Designing a minibinder for an HrcA C-terminal domain protein

The target is a heat-inducible transcription repressor HrcA C-terminal domain-containing protein from the Parcubacteria group.

Target sequence: MLQERQKSILHAVIQEYIRTAHPVASKELARDSDWGLSPATIRSELLALDEEGFLEQPHTSAGRVPTDKGYRYFVDHLPADAGLTDSEEELLREAFAIHQADTFIRAFAQRVSKIAGAFVAAGMKREQALYKSGFAAILEEPEFADPERAREFGRLADVLDAEIHRVLPRNRAQGRTWIGAENPWREAQQYAITLVPWEHPRGFRGFISIVSPRRANYPKHQAIINLIRTTYDA

Starting binder sequence: QRYVSDKLFEKLYKKIKEDKEFYKEVKEYLEELVAAGKDEEEIESLLHELKIALSMNSIFPGMKGDEVEDVAKLLYKRYKKEVGL

Computed backbone of the complex, before any changes:
Amino acid sequence: MLQERQKSILHAVIQEYIRTAHPVASKELARDSDWGLSPATIRSELLALDEEGFLEQPHTSAGRVPTDKGYRYFVDHLPADAGLTDSEEELLREAFAIHQADTFIRAFAQRVSKIAGAFVAAGMKREQALYKSGFAAILEEPEFADPERAREFGRLADVLDAEIHRVLPRNRAQGRTWIGAENPWREAQQYAITLVPWEHPRGFRGFISIVSPRRANYPKHQAIINLIRTTYDA
Amino acid sequence: QRYVSDKLFEKLYKKIKEDKEFYKEVKEYLEELVAAGKDEEEIESLLHELKIALSMNSIFPGMKGDEVEDVAKLLYKRYKKEVGL
Repeated sequence: MLQERQKSILHAVIQEYIRTAHPVASKELARDSDWGLSPATIRSELLALDEEGFLEQPHTSAGRVPTDKGYRYFVDHLPADAGLTDSEEELLREAFAIHQADTFIRAFAQRVSKIAGAFVAAGMKREQALYKSGFAAILEEPEFADPERAREFGRLADVLDAEIHRVLPRNRAQGRTWIGAENPWREAQQYAITLVPWEHPRGFRGFISIVSPRRANYPKHQAIINLIRTTYDA
Repeated sequence: QRYVSDKLFEKLYKKIKEDKEFYKEVKEYLEELVAAGKDEEEIESLLHELKIALSMNSIFPGMKGDEVEDVAKLLYKRYKKEVGL
């Protein structure tokens, strides 16, 4: 169980790293917070979080970055109503008023991709065709400075295209976010994937997946899951 | 390689059975796995699908894919024993 101060520090590290893609140092946290803690005290707390497996150094003398465990803790302790503005929520809900399935899927995928800043693949259950959006946006992320990452993402996209229709839950499972090693696909180990089944008021059913580097906008992912759940009328 | 202890597996198995709708879904996969007989490709595909179905459930937050795969295999092994195989 983390102490309240450790929770606050962990949250700040994760939020800063998501924003900047730069490992977070104790001096930076001391300067930018109002905790009233010295850099030495913050450094001690970062070491404790590292020892408990929530943070790591990518190399000696680097600041700290979240582990998969760190991200999981962050996601599981998000406020229930965080992530979407009123206008973003309305934009997503308005898509469900679109009666034509293909038009709905395109509009919904585009809106989710824009709001999450991420790659999206969406489709109808048991249909092979996928609507994809946000390919350019994901490739602009700092992680793709390494061309092997782009090749890996291409392989992941192929695996999802081949498998996603066959592996959706047979009942009304709630949406789910997989982080790094949690992913059931080997190709996804460097990614966060949110997969959400949906049912349109007109009765057609499908799914949407949101794919980002592990440094994802998790509040928006969780808010999108929650929004879709409210339309599912469970 | 084994990632899930017997103690953890029994805890998870109990939680799976307590959710009657989820257990019905899991049991459908297990029935198909038994029906696949010795078809190794079909068995592998069904185990992969079961792994994904398990990982979608809130019982398994934060578990690694290898751990969930291990649970899927242990469920299949347990079910074969239960039906006399």

All structures and outcomes here are computed predictions, not measurements.

Trial 1. Q: Binder loop residue Pro61 grazes target Asp76 and Arg176. How does p.Pro61Val rate for predicted binding against the template, meaning the best design so far?

A: Beneficial, most likely, and it joins the template. Val61 packs on target Arg72 and Arg176, its branched side chain probably suiting their aliphatic stems.

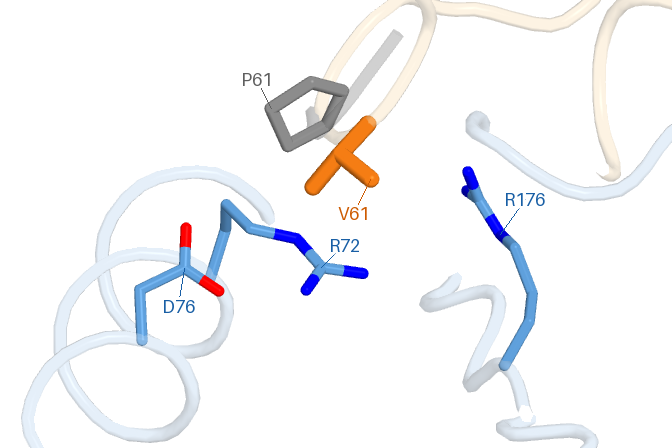
Binder p.Pro61Val by target Arg72, Asp76 and Arg176, with the old side chain gray, the new orange and target residues blue. These views use one predicted model apiece and draw its polar contacts as dashes; the text counts only contacts that most of the models share.

Trial 2. Q: Binder loop residue Ser58 has no stable target contact. Does p.Ser58Asp retain, exceed or fall short of the template's predicted binding?

A: It retains it, and the template stands. Asp58 forms a salt bridge with target Arg176, but binder Glu25 leaves target Pro169, so gain and loss may cancel.

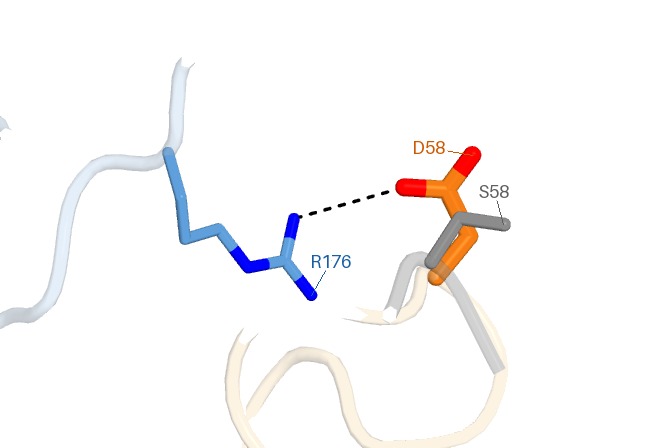
Binder p.Ser58Asp by target Arg176.

Trial 3. Q: Binder Ser45, in helix 3, hydrogen-bonds to target Arg166, and binder loop residue Gly62 brushes target Arg72 and Glu182. How does p.Ser45Leu with p.Gly62Leu compare in predicted affinity?

A: It falls far short and is dropped. No reliable bound arrangement emerges. Leucine lacks serine's hydroxyl and glycine's flexibility, so either mutation could be responsible.

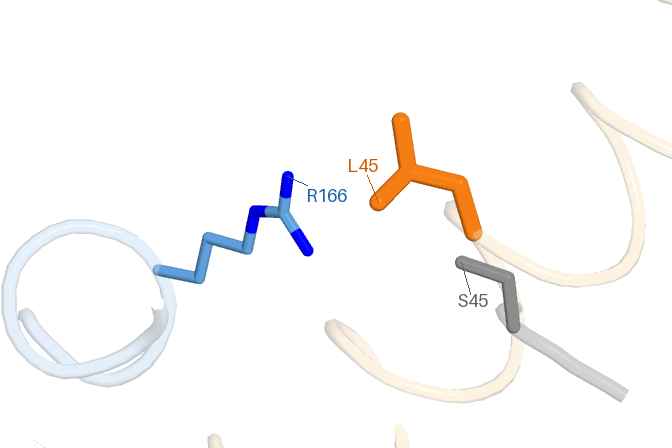
Binder p.Ser45Leu by target Arg166.

Trial 4. Q: Binder Phe22, in helix 2, makes no lasting target contact. How does p.Phe22Glu rate for modelled binding?

A: Harmful, most likely, and it is discarded. Glu22 also stays off the target, while binder Ser45 loses its hydrogen bond to target Arg166. A charge here may disturb the binder's own packing.

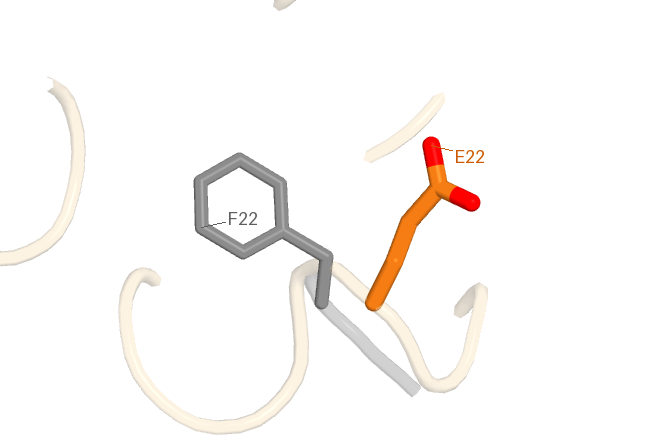
Binder p.Phe22Glu, with the old binder laid onto the new pose and no target residue close enough to draw.

Trial 5. Q: Binder Glu32, in helix 2, forms a salt bridge with target Arg170. Does p.Glu32Lys retain, exceed or fall short of the template's expected binding?

A: It retains it but is not adopted. Lys32 has no steady partner, binder Glu25 and Tyr29 release target Arg170, and Glu25 also leaves target Pro169. These contacts seem dispensable in this template.

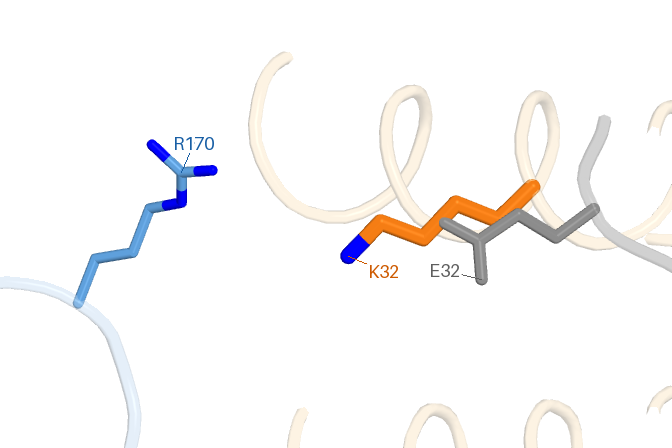
Binder p.Glu32Lys by target Arg170.

Trial 6. Q: Binder Phe22 still has no regular partner on the target. How does p.Phe22Leu compare in predicted affinity?

A: It matches the template closely, so phenylalanine stays. Leu22 makes no steady contact either. Tolerance of leucine but not glutamate suggests that hydrophobicity matters here more than the ring.

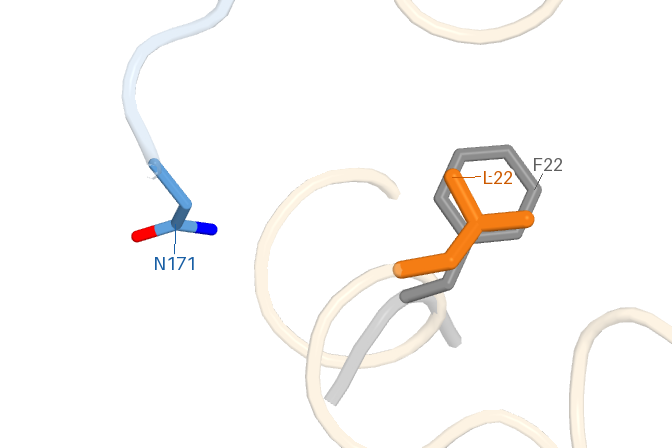
Binder p.Phe22Leu near target Asn171.

Trial 7. Q: Binder Ser55, in helix 3, packs on and hydrogen-bonds to target Trp178. How does p.Ser55Pro rate for predicted binding?

A: Very harmful, most likely, and it is rejected. The variant cannot be placed on the target with confidence. Proline removes the hydroxyl and probably distorts the helix where it meets the target's strand.

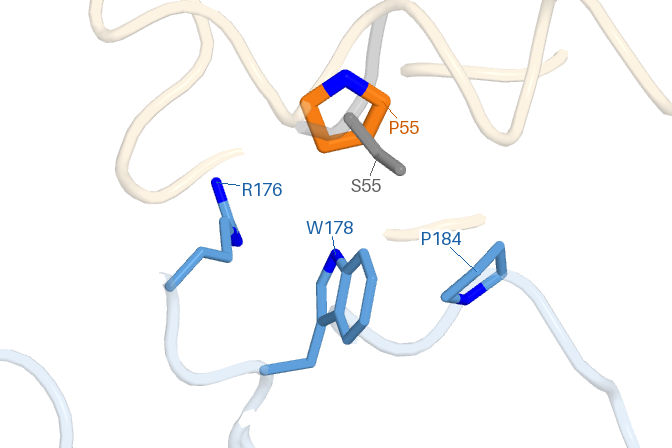
Binder p.Ser55Pro laid onto the earlier pose, by target Arg176, Trp178 and Pro184.

Trial 8. Q: Binder Glu25, in helix 2, packs on target Pro169 and Arg170 and hydrogen-bonds to the latter's backbone. Does p.Glu25Ile retain, exceed or fall short of the template's computed binding?

A: It exceeds it and enters the template. Ile25 packs on target Asn171, while binder Met56 shifts from target Pro169 and Leu195 to Val167. A nonpolar side chain may sit better against this target loop, being cheaper to strip of water.

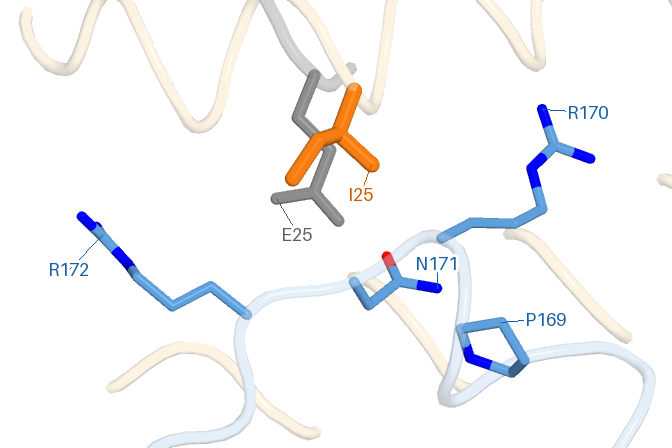
Binder p.Glu25Ile by target Pro169, Arg170, Asn171 and Arg172.

Trial 9. Q: Binder Tyr29, in helix 2, packs on target Arg170 and hydrogen-bonds to Asn171, while binder loop residue Lys64 skims target Ala181 and Glu182. How does p.Tyr29Arg with p.Lys64Gln compare in predicted affinity?

A: It falls far short and is set aside. Arg29 hydrogen-bonds to the backbone of target Arg166, and Gln64 packs on target Ala181. Binder Val61 gains packing on target Arg176, but binder Glu49 loses target Val167 and Arg170. Positive charge among the target's arginines may hurt, though neither mutation is isolated.

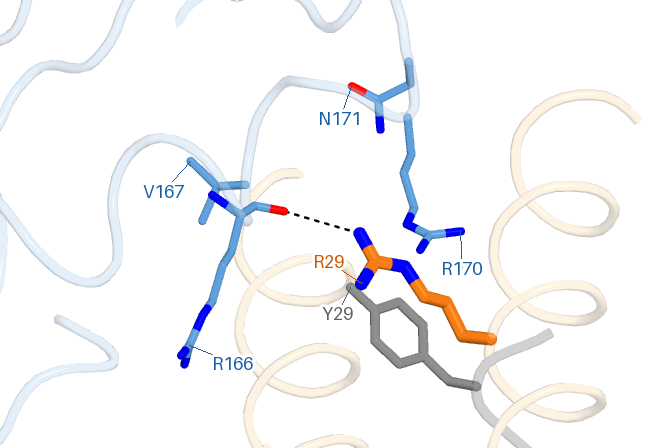
Binder p.Tyr29Arg by target Arg166, Val167, Arg170 and Asn171.

Trial 10. Q: Binder Met56, in helix 3, packs on target Val167, Leu168, Ala173 and Trp178. How does p.Met56Gln rate for expected binding?

A: Very harmful, most likely, and methionine stays. No dependable complex is predicted. Glutamine is similar in size, so the likely problem is burying its polar amide in a hydrophobic patch.

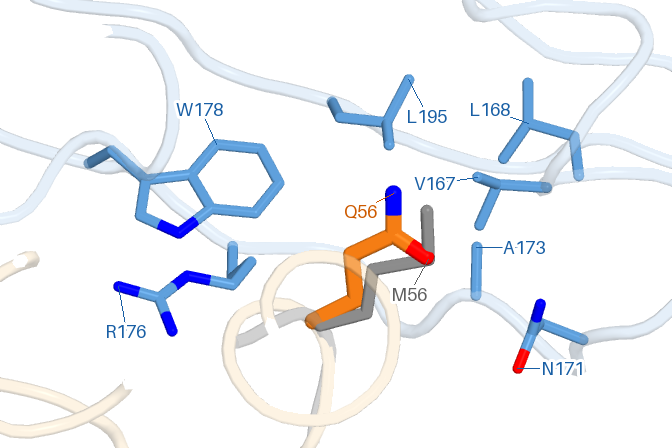
Binder p.Met56Gln laid onto the earlier pose, by target Val167, Leu168, Ala173 and Trp178.

Trial 11. Q: Binder Tyr29 contacts target Arg170 and Asn171, while binder Ser55 packs on target Trp178 and Pro184 and makes backbone hydrogen bonds to Arg176 and Trp178. Does p.Tyr29Trp with p.Ser55Met retain, exceed or fall short of the template's predicted binding?

A: It falls far short and is dropped. Its placement on the target is uncertain. Both side chains grow, and either might crowd the interface.

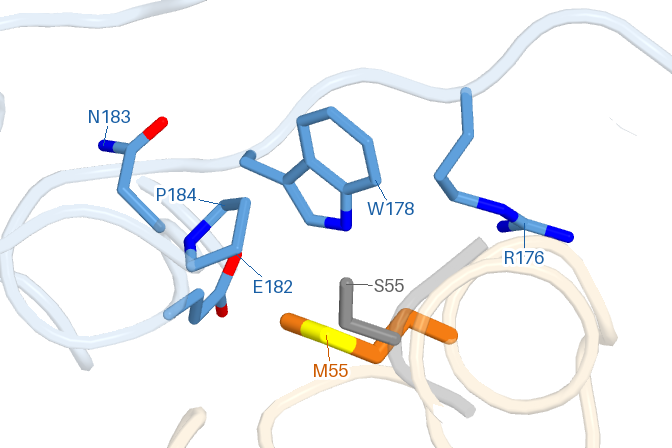
Binder p.Ser55Met by target Arg176, Trp178 and Pro184.

Trial 12. Q: Binder loop residue Met63 only brushes target Glu182. How does p.Met63His compare in modelled affinity?

A: It falls far below the template, which stands. No convincing binding mode appears. So faint a contact does not explain this, and methionine may instead support the binder's own loop.

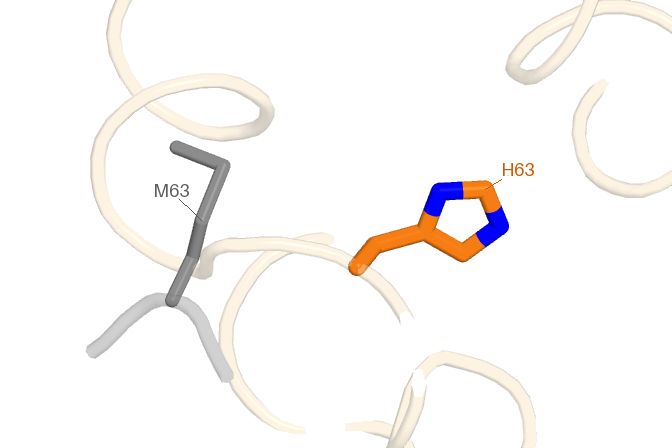
Binder p.Met63His laid onto the earlier pose, with no target residue close enough to draw.

Trial 13. Q: Binder Lys64 lightly touches target Ala181 and Glu182. How does p.Lys64Met rate for predicted binding?

A: Very harmful, most likely, and lysine stays. The variant has no trustworthy docked position. Methionine, like the earlier glutamine, removes a positive charge near target Glu182, which may matter although no salt bridge is seen.

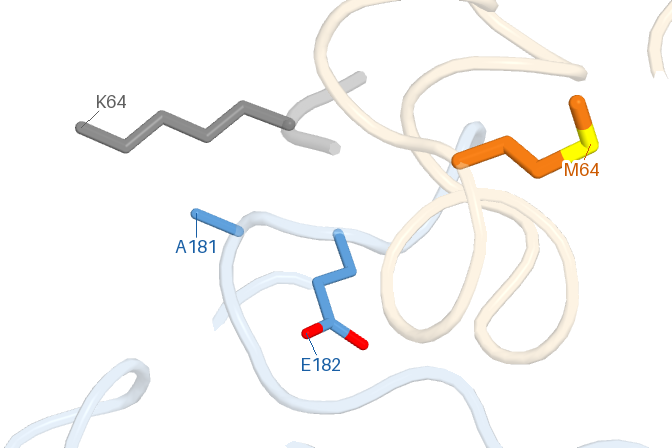
Binder p.Lys64Met laid onto the earlier pose, by target Ala181 and Glu182.

Trial 14. Q: Binder His48, in helix 3, hydrogen-bonds to target Glu163, and binder Gly65, in helix 4, makes a backbone-to-backbone hydrogen bond with target Ala181. Does p.His48Ala with p.Gly65Ser retain, exceed or fall short of the template's expected binding?

A: It falls short and is not kept. Ser65 preserves the backbone bond and adds one to the backbone of target Asn183, while Ala48 loses steady contact. The missing histidine bond is a plausible cause, but serine could also strain the backbone.

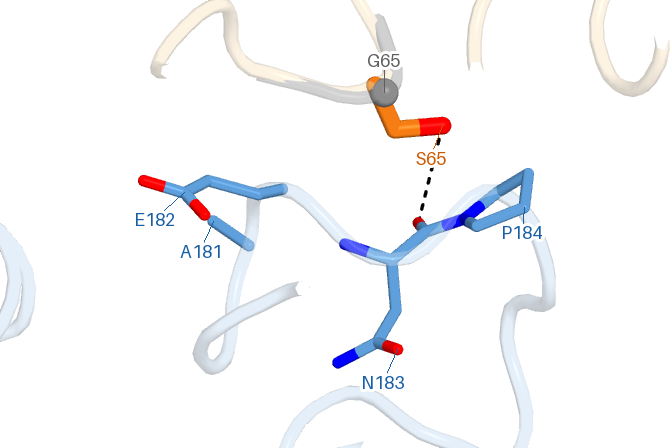
Binder p.Gly65Ser by target Ala181, Glu182, Asn183 and Pro184.

Trial 15. Q: Binder Lys51, in helix 3, packs on target Pro184 and hydrogen-bonds to its backbone. How does p.Lys51Leu compare in predicted affinity?

A: It falls far short and is discarded. The modelled complex becomes unreliable. Leucine can pack but has no amine to offer the backbone carbonyl, which suggests that this bond matters.

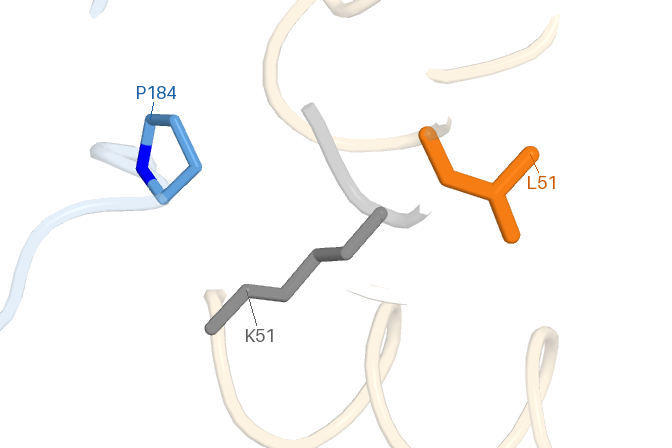
Binder p.Lys51Leu laid onto the earlier pose, by target Pro184.

Trial 16. Q: Binder Val61 now only grazes target Arg72 and Arg176. How does p.Val61Ile rate for computed binding?

A: Neutral, most likely, so valine stays. Ile61 packs on target Arg72. Either branched hydrophobic residue seems adequate, with the extra carbon adding little.

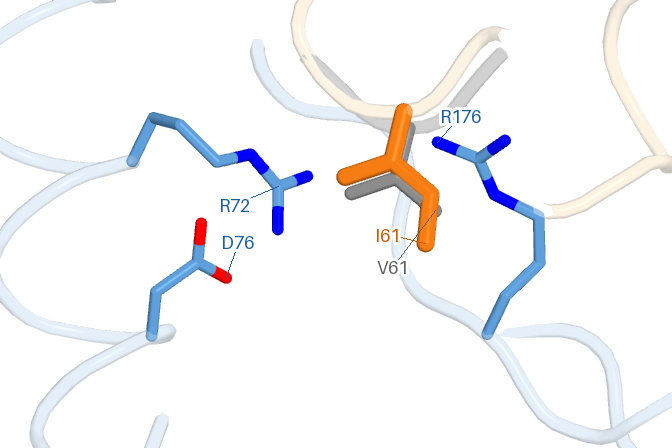
Binder p.Val61Ile by target Arg72, Asp76 and Arg176.

Trial 17. Q: Binder Glu49, in helix 3, packs on target Arg166 and Val167 and forms salt bridges with Arg166 and Arg170. Does p.Glu49Ser retain, exceed or fall short of the template's predicted binding?

A: It falls short, and the template stands. Ser49 scarcely reaches target Arg166. Binder Ile25 gains packing on target Arg170, and binder Met56 on target Arg176 and Leu195, but this apparently cannot replace the negative charge.

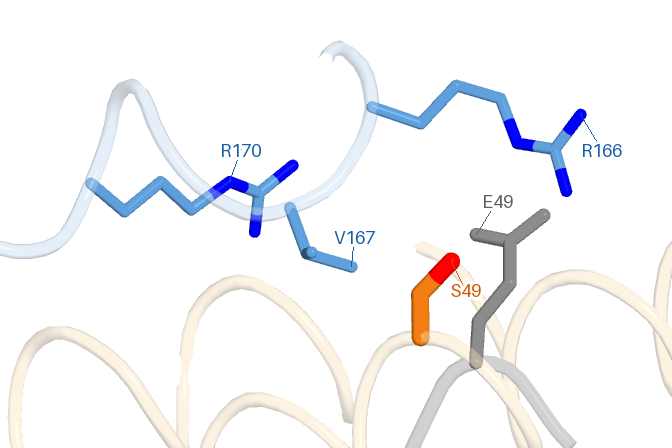
Binder p.Glu49Ser by target Arg166, Val167 and Arg170.

Trial 18. Q: Binder Phe22 has no steady target contact, and binder Glu49 engages target Arg166, Val167 and Arg170. How does p.Phe22Leu with p.Glu49Asp compare in predicted affinity?

A: It outperforms the template, and both mutations are kept. Leu22 brushes target Arg172. Asp49 keeps the packing and the salt bridge to target Arg166, but not the bridge to Arg170. Binder Asn57 gains a hydrogen bond to target Arg172, while binder Met56 leaves target Val167. Leucine alone was neutral, hinting that the shorter acid helps, but that was on an earlier template, so the credit is uncertain.

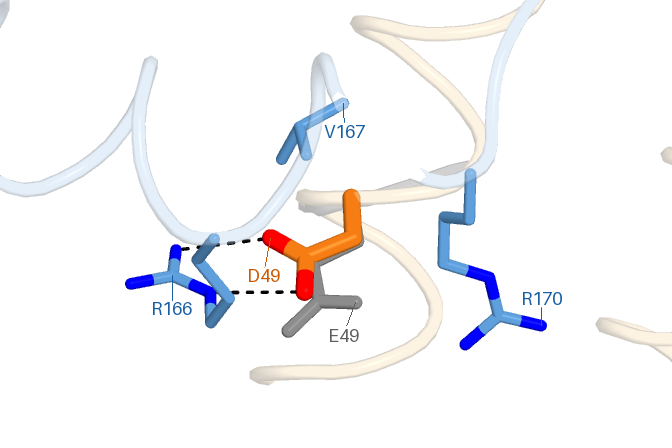
Binder p.Glu49Asp by target Arg166, Val167 and Arg170.

The best design overall carries p.Phe22Leu, p.Glu25Ile, p.Glu49Asp and p.Pro61Val. It is predicted to bind far better than the starting binder, with a confidently modelled interface.

Final binder sequence: QRYVSDKLFEKLYKKIKEDKELYKIVKEYLEELVAAGKDEEEIESLLHDLKIALSMNSIFVGMKGDEVEDVAKLLYKRYKKEVGL

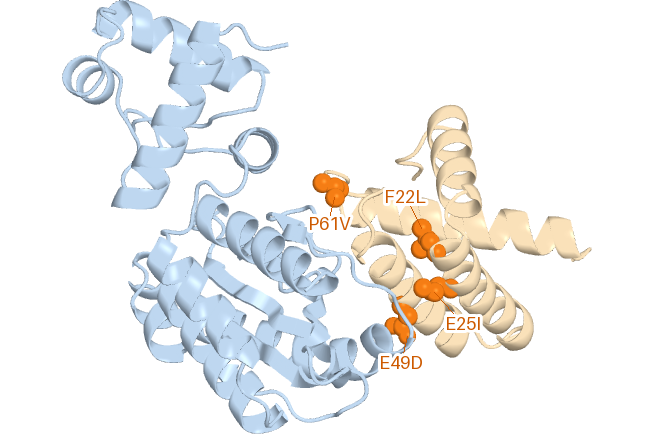
The whole final complex, with the target pale blue, the binder pale orange and side chains that differ from the start as orange spheres.

Q: What does this target want from a binder?

A: The predictions favor an interface carried by binder helix 3. Its hydrophobic Ile52 and Met56 cover target Val167, Leu168, Ala173, Trp178, Pro184 and Trp185, with small Ser55 against Trp178. Around them, the binder does best with an acid at 49 for target Arg166, lysine at 51 for the backbone of target Pro184, and probably histidine at 48 for target Glu163.

At the edges, the predictions favor hydrophobic residues at binder positions 22, 25 and 61, with Met63 and Lys64 left intact. Binder Tyr29 contacts target Arg170 and Asn171, and binder Asp19, Glu21 and Asn57 engage target Arg172, though none is tested alone. Changing charge at binder position 32 or 58 makes little predicted difference.

The changes to avoid in the binder are proline at 55, a polar residue at 56, an acid at 22, histidine at 63, and loss of charge at 49, 51 or 64. Larger residues at 29, 45, 55 and 62 are also suspect, although they appear only in paired mutations.